Researcher: The site combines many arginines and lysines with patches of nonpolar strand, so a binder faces both charged and greasy surface. The target is an OB-fold nucleic acid binding domain-containing protein from Actinomycetota, possibly just one domain of it.

The target sequence is: MGIRNMVKGLKTPVDELDRQRVQGRFEPHREGRVALSECPLRQKVEVIGEVSRMRVVPRAGCPSLEIVVSDGSGEATAVFHGRRRIKGIGPGQAIALCGVARQSNGRMVFLNPAYTLLA

The starting minibinder, of 65 residues, is: DLRYYGYLFLEFMRNLKKMSRKELWEIYKRNVREELGEEFDLTDAEIYESFKSYLEQVREAIRNQ

Predicted complex (target, then binder):
Amino acid sequence: MGIRNMVKGLKTPVDELDRQRVQGRFEPHREGRVALSECPLRQKVEVIGEVSRMRVVPRAGCPSLEIVVSDGSGEATAVFHGRRRIKGIGPGQAIALCGVARQSNGRMVFLNPAYTLLA
Amino acid sequence: DLRYYGYLFLEFMRNLKKMSRKELWEIYKRNVREELGEEFDLTDAEIYESFKSYLEQVREAIRNQ
Repeated sequence: MGIRNMVKGLKTPVDELDRQRVQGRFEPHREGRVALSECPLRQKVEVIGEVSRMRVVPRAGCPSLEIVVSDGSGEATAVFHGRRRIKGIGPGQAIALCGVARQSNGRMVFLNPAYTLLA
Repeated sequence: DLRYYGYLFLEFMRNLKKMSRKELWEIYKRNVREELGEEFDLTDAEIYESFKSYLEQVREAIRNQ
């Protein structure tokens, strides 16, 4: 317990290497797009990254598919209302999102953005 | 296919040609307000942008059946 408090702020080498890998993957593709760390809220934007994780969130009437997208600079969650799966979307898939970002519960969210699956 | 779609999306697939755009918009907006409104503080304009994308995704799903 106390030893862990003395090493606060240390990053694991694996996490930093993965962040750098992801950043390098998408940095060349920034033209016309916004880095997630610099993404303005409440404006229509295009962002690009890879799916890092996903889950289906139950709702009273209709589930939502939540997809977390990372570009190495930040993360955003795309919320696809009324979907459980989208063909071609899974962890590691490169994806562009076009829509309006909002802050919700400490995270940046795109509701039902337009998307393009990338190689 | 129920593995891919929830109730609202399926209803839109069934009714896309049977209901006007205005009717579909009112259904979508009400559902978003009821299911997501407390979590996401969205204006009508922001919901409408998502509605446009939602409709195109429904059209694509129909074409790919």

Modeller: All structures and binding effects here are model predictions, and experiments might show something different.

Researcher: How would you characterise the impact of Y54F, in the binder's third helix, on the bound state?

Modeller: It is predicted to be greatly stabilised, and this variant becomes the parent. Either ring rests against target N112, while binder E35 gains packing on target R59 and binder Q57 a hydrogen bond to target R83. The tyrosine hydroxyl has no hydrogen bond to the target, so removing it may avoid burying an unsatisfied polar group.

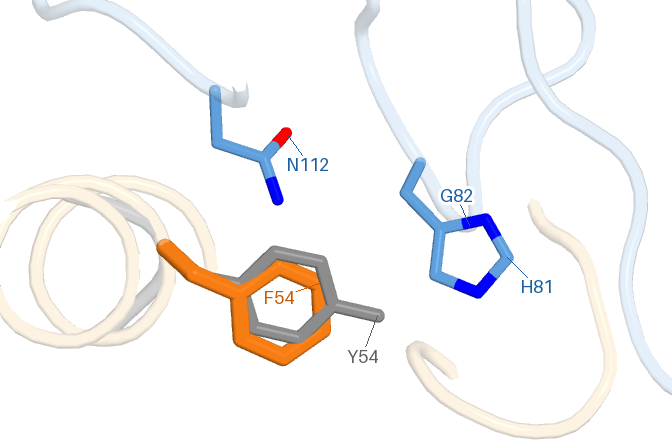
Y54F beside target H81, G82 and N112, with the old side chain gray, the new one orange and target residues blue. Here and below, any dashes link polar atoms that lie close in one sampled model; some don't hold up in repeat predictions, and the text doesn't count them.

Researcher: Will the target be bound less tightly after R3D, in the opening loop, and L36Y, in the second helix?

Modeller: Yes, less tightly by prediction, so the parent stays. Binder position 3 only grazes the target either way. The tyrosine keeps leucine's packing on target R59, H81 and L111, reaches V79 and hydrogen bonds to S64 and H81. However, binder E35 loses its hydrogen bonds to the backbone of target A60 and G61. The larger ring may displace its neighbour, though the substitutions cannot be judged separately.

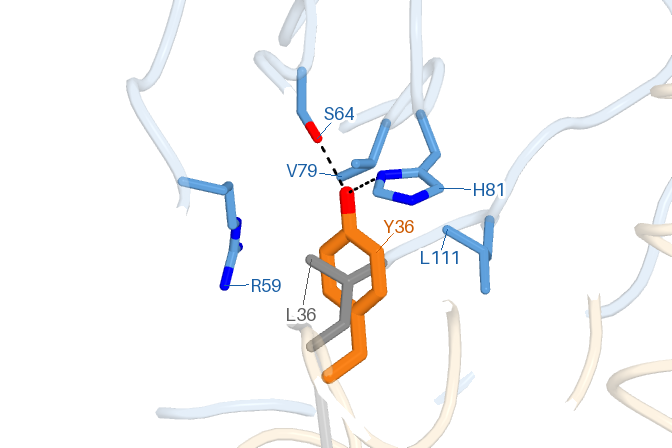
L36Y among target R59, S64, V79, H81 and L111.

Researcher: Would the R3K variant bind the target less well than the parent?

Modeller: No, it is expected to bind about as well, and is not adopted. The arginine skims target R84 and R85, and the lysine sits near the like charge of R85. Binder E35 loses packing on target A60. Exchanging positive side chains at this fringe position seems to matter little.

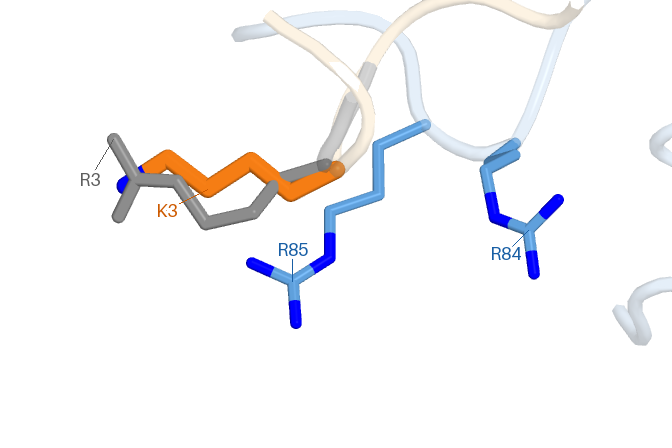
R3K near target R84 and R85.

Researcher: Do L2E, in the opening loop, and S50D, in the third helix, reduce binding?

Modeller: Yes, they sharply reduce predicted binding. Binder position 2 keeps its backbone hydrogen bond to target R84. Serine 50 packs on target L111, and the aspartate touches both L111 and N112, while binder D41 loses its backbone hydrogen bond to target R102. Stripping water from a carboxylate beside a leucine is a plausible cost, although L2E may contribute.

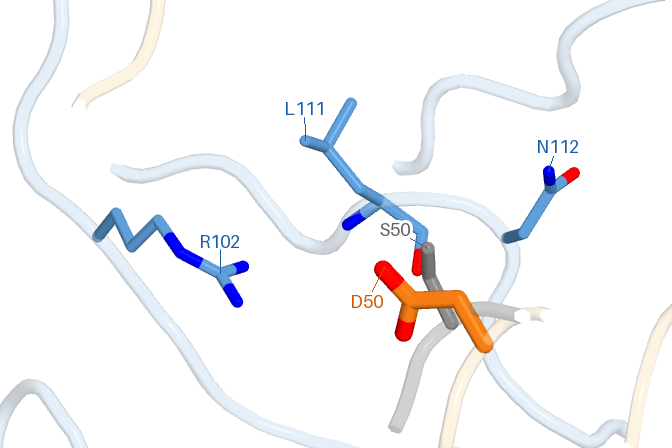
S50D with target R102, L111 and N112.

Researcher: How does F54L alter the way the binder recognises the target?

Modeller: Modelled recognition worsens. Phenylalanine lies against target N112, whereas leucine hardly reaches it or H81. A new hydrogen bond from binder S53 to the backbone of target P113 does not compensate. The ring's reach and flat face appear to matter.

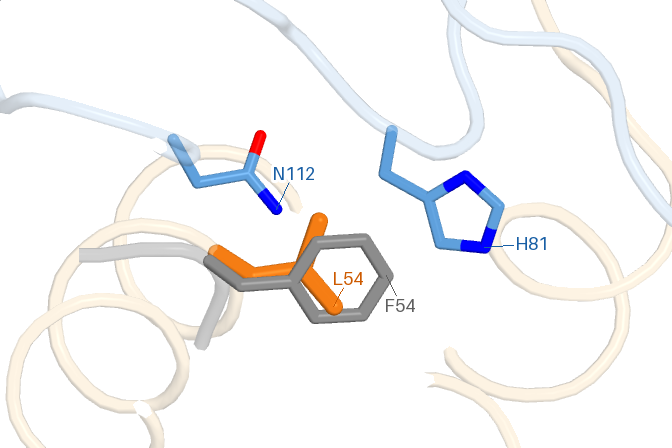
F54L next to target H81 and N112.

Researcher: Should the variant with L8T and F9W, both in the first helix, be considered a downgrade from the parent?

Modeller: Yes, a large predicted downgrade. Binder L8 packs on target C62, but threonine finds no lasting contact. Binder position 9 moves from target R83 to R84. The pose shifts, and binder Y4 loses its backbone pairing with target R84 and R85, settling against C62 and P63. Either the smaller threonine or the bulkier tryptophan could unseat this end.

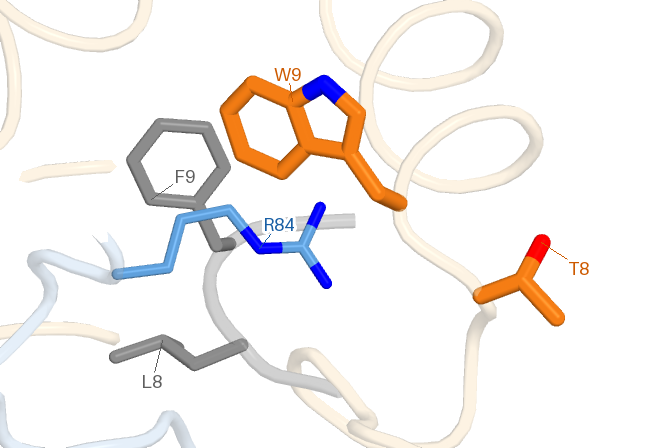
F9W and L8T with target R84, the old binder laid onto the new pose.

Researcher: What does E46N, in the third helix, do to the bound state?

Modeller: It is predicted to be destabilised. The glutamate forms salt bridges with target R42 and R102, while the shorter, neutral asparagine only brushes V100 and R102. Binder Q57 also loses its hydrogen bond to target R83. Giving up the charge pairing is the likeliest cause.

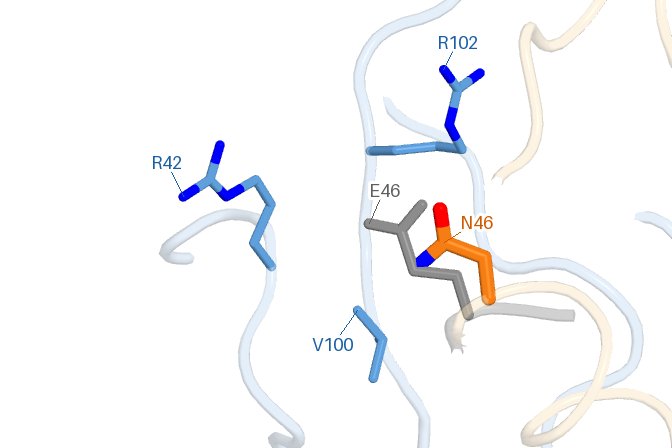
E46N with target R42, V100 and R102.

Researcher: Will the target be bound less tightly after Y4D, in the opening loop, and F40L, in the loop following the second helix?

Modeller: No, it is predicted to be bound much more tightly, and both substitutions enter the parent. Binder Y4 packs on target R85 and K87 and pairs with the backbone of R84 and R85. The aspartate retains the R84 pairing and R85 packing, and adds a salt bridge to R85. At binder position 40, leucine keeps target V109 but leaves S104, and binder V32 now meets target L111. An acid suits that basic loop, but the gain belongs to the pair.

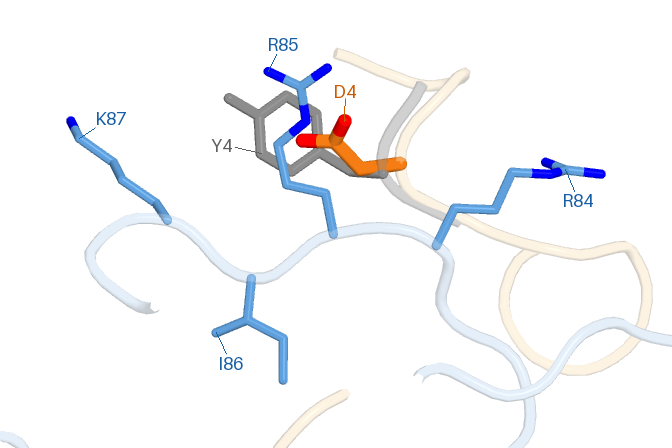
Y4D alongside target R84, R85, I86 and K87.

Researcher: Would the L36F variant bind less well than this parent?

Modeller: No, about as well in the predictions, so leucine stays. The ring keeps target R59, H81 and L111 and adds V79, but binder E35 loses packing on target R59 and G61, and binder L8 leaves target C62. Gains and losses seem to cancel. Since a ring is tolerated, bulk alone probably does not explain the earlier result for R3D with L36Y.

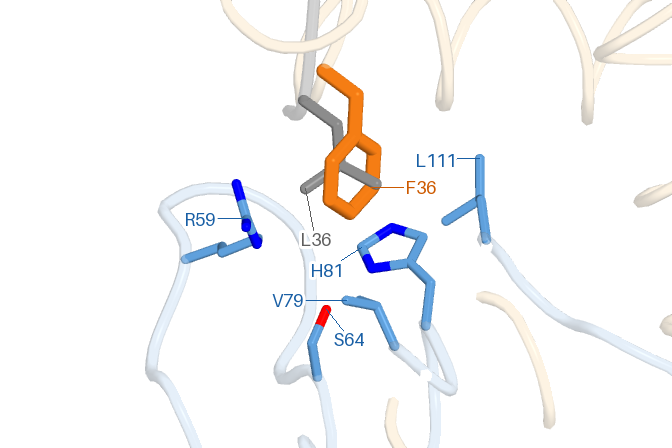
L36F among target R59, S64, V79, H81 and L111.

Researcher: Does combining Y5K, in the opening loop, with E46D reduce binding?

Modeller: Yes, computed binding falls steeply. Binder position 5 keeps its backbone hydrogen bond to target R84, but now brings a positive charge to a basic loop. The aspartate at 46 holds target R102 and loses R42, and binder V32 comes away from target L111. Both repulsion and shorter reach could contribute.

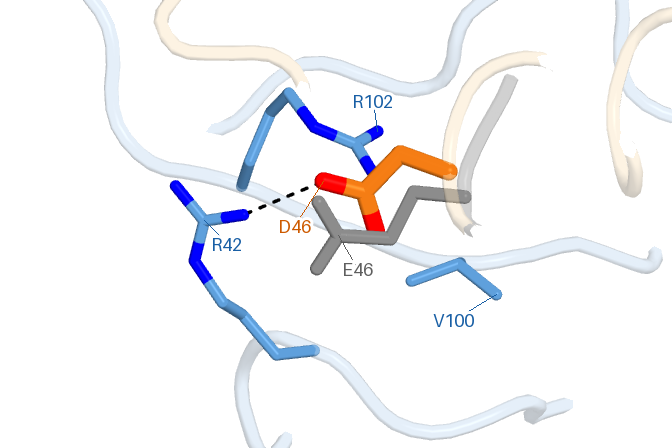
E46D with target R42, V100 and R102.

Researcher: How do F9Y and E49Q, the latter in the third helix, alter recognition?

Modeller: Predicted recognition worsens. The tyrosine stays on target R83 and adds G82. The glutamine still touches target V100, but the salt bridge with target K44 gives way to simple packing. Losing that charge may be responsible, though the added hydroxyl cannot be excluded.

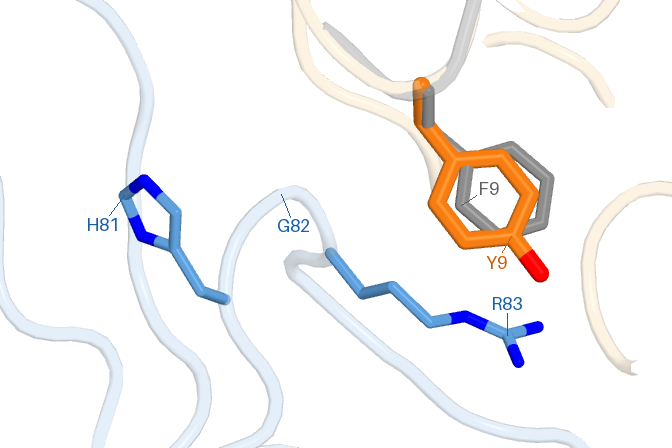
F9Y near target H81, G82 and R83.

Researcher: Should E49N be considered a downgrade from the parent?

Modeller: Yes, the predictions make it a downgrade. Glutamate pairs with target K44 and packs on V100, whereas asparagine scarcely touches either. Binder S53 also loses packing on target A114. Both amides tried at position 49 forfeit the salt bridge, which suggests that the negative charge is useful.

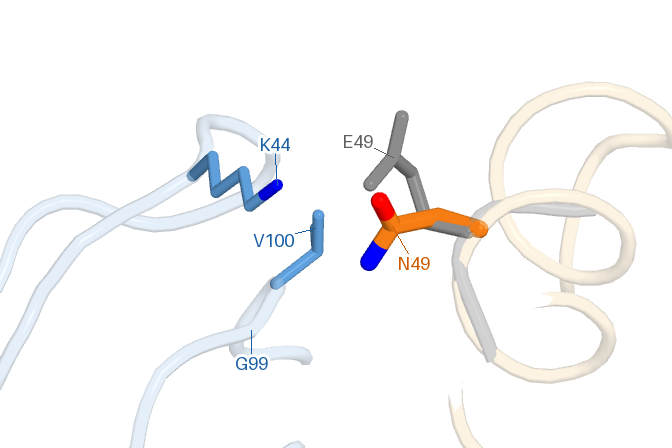
E49N near target K44, G99 and V100.

Researcher: How would you characterise the impact of L55M, in the third helix, on the bound state?

Modeller: The modelled bound state is essentially unaltered, and the parent stays. Neither side chain makes sustained contact with the target, so this conservative swap has little evident way to affect the interface.

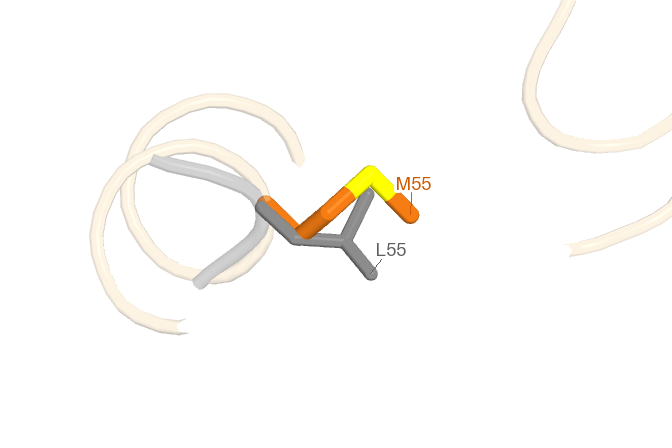
L55M, with no target residue close enough to be drawn.

Researcher: Will the target be bound less tightly after Y28E, in the second helix?

Modeller: Yes, less tightly, as modelled. The tyrosine hydrogen bonds to target N112, while the glutamate bonds to target H81 instead. Binder N31 loses its own bond to H81, and binder E35 switches from the backbone of target G61 to H81. The new acid seems to disturb an existing polar network without gaining a salt bridge.

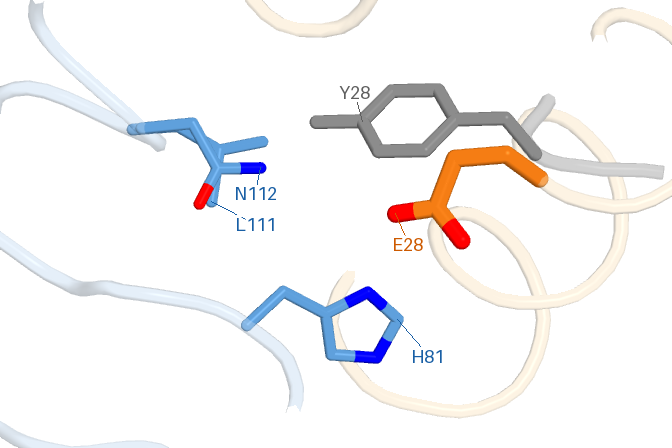
Y28E with target H81, L111 and N112.

Researcher: Would a variant with E46D alone bind less well than the parent?

Modeller: Yes, it is expected to bind less well. Aspartate keeps the salt bridge to target R102 but not to R42, and binder V32 and F54 lose their packing on target L111 and N112, respectively. Charge alone appears insufficient without glutamate's extra methylene. The drop is smaller than with Y5K included, suggesting that the lysine carries its own cost.

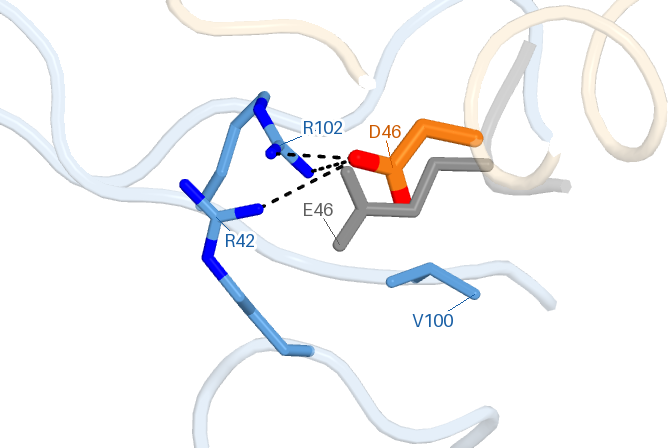
E46D on its own, with target R42, V100 and R102.

Researcher: Does F54I reduce binding?

Modeller: Yes, it reduces predicted binding. Isoleucine makes only glancing contact with target H81 and N112, where phenylalanine packs on N112. Binder S50 and S53 gain contacts with that asparagine, but binder Q57 loses its hydrogen bond to the backbone of target P113. As with leucine, an aliphatic side chain seems a poor replacement for the ring.

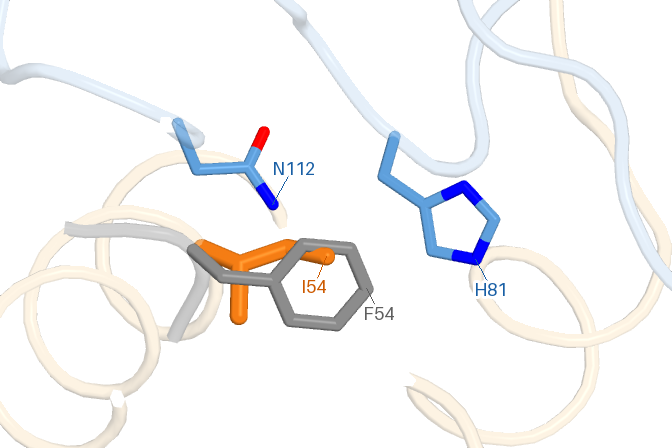
F54I next to target H81 and N112.

Researcher: Which design comes out best overall?

Modeller: The one carrying Y4D, F40L and Y54F. It is predicted to bind far better than the start, with a confidently modelled interface.

Its sequence is: DLRDYGYLFLEFMRNLKKMSRKELWEIYKRNVREELGEELDLTDAEIYESFKSFLEQVREAIRNQ

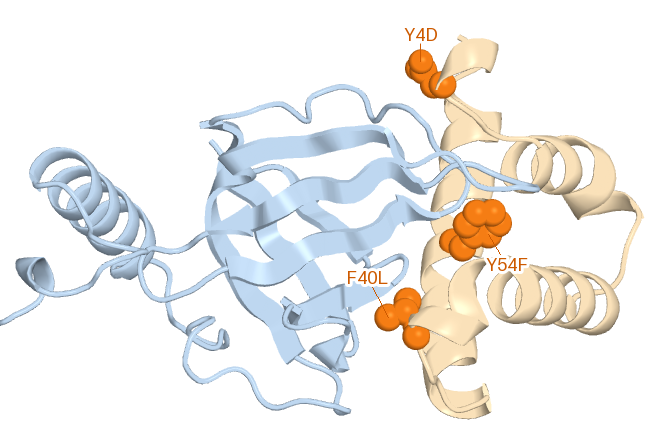
The final complex, with the target pale blue, the binder pale orange and the side chains that differ from the start as orange spheres.

Researcher: What does this target want from a binder?

Modeller: The predictions favor acids that reach its basic residues: binder E46 between target R42 and R102, and binder E49 at target K44. Binder D4 at target R85 is also favored, though only assessed together with L40 on target V109.

They favor phenylalanine at binder position 54 against target N112, over tyrosine, leucine or isoleucine. Binder V32, L36 and S50 cover target L111, and position 36 accepts phenylalanine too. Binder L8 and F9 rest on target C62 and R83, beside an opening loop that grips through its backbone. Binder Y28, N31 and E35 supply hydrogen bonds to target N112, H81 and the A60 to G61 backbone, respectively.

The predictions disfavor shortening or neutralising binder E46, replacing E49 with asparagine, and putting glutamate at 28 or lysine at 5. On evidence from paired substitutions only, they also argue against aspartate at 50 and against resizing positions 8 and 9 together.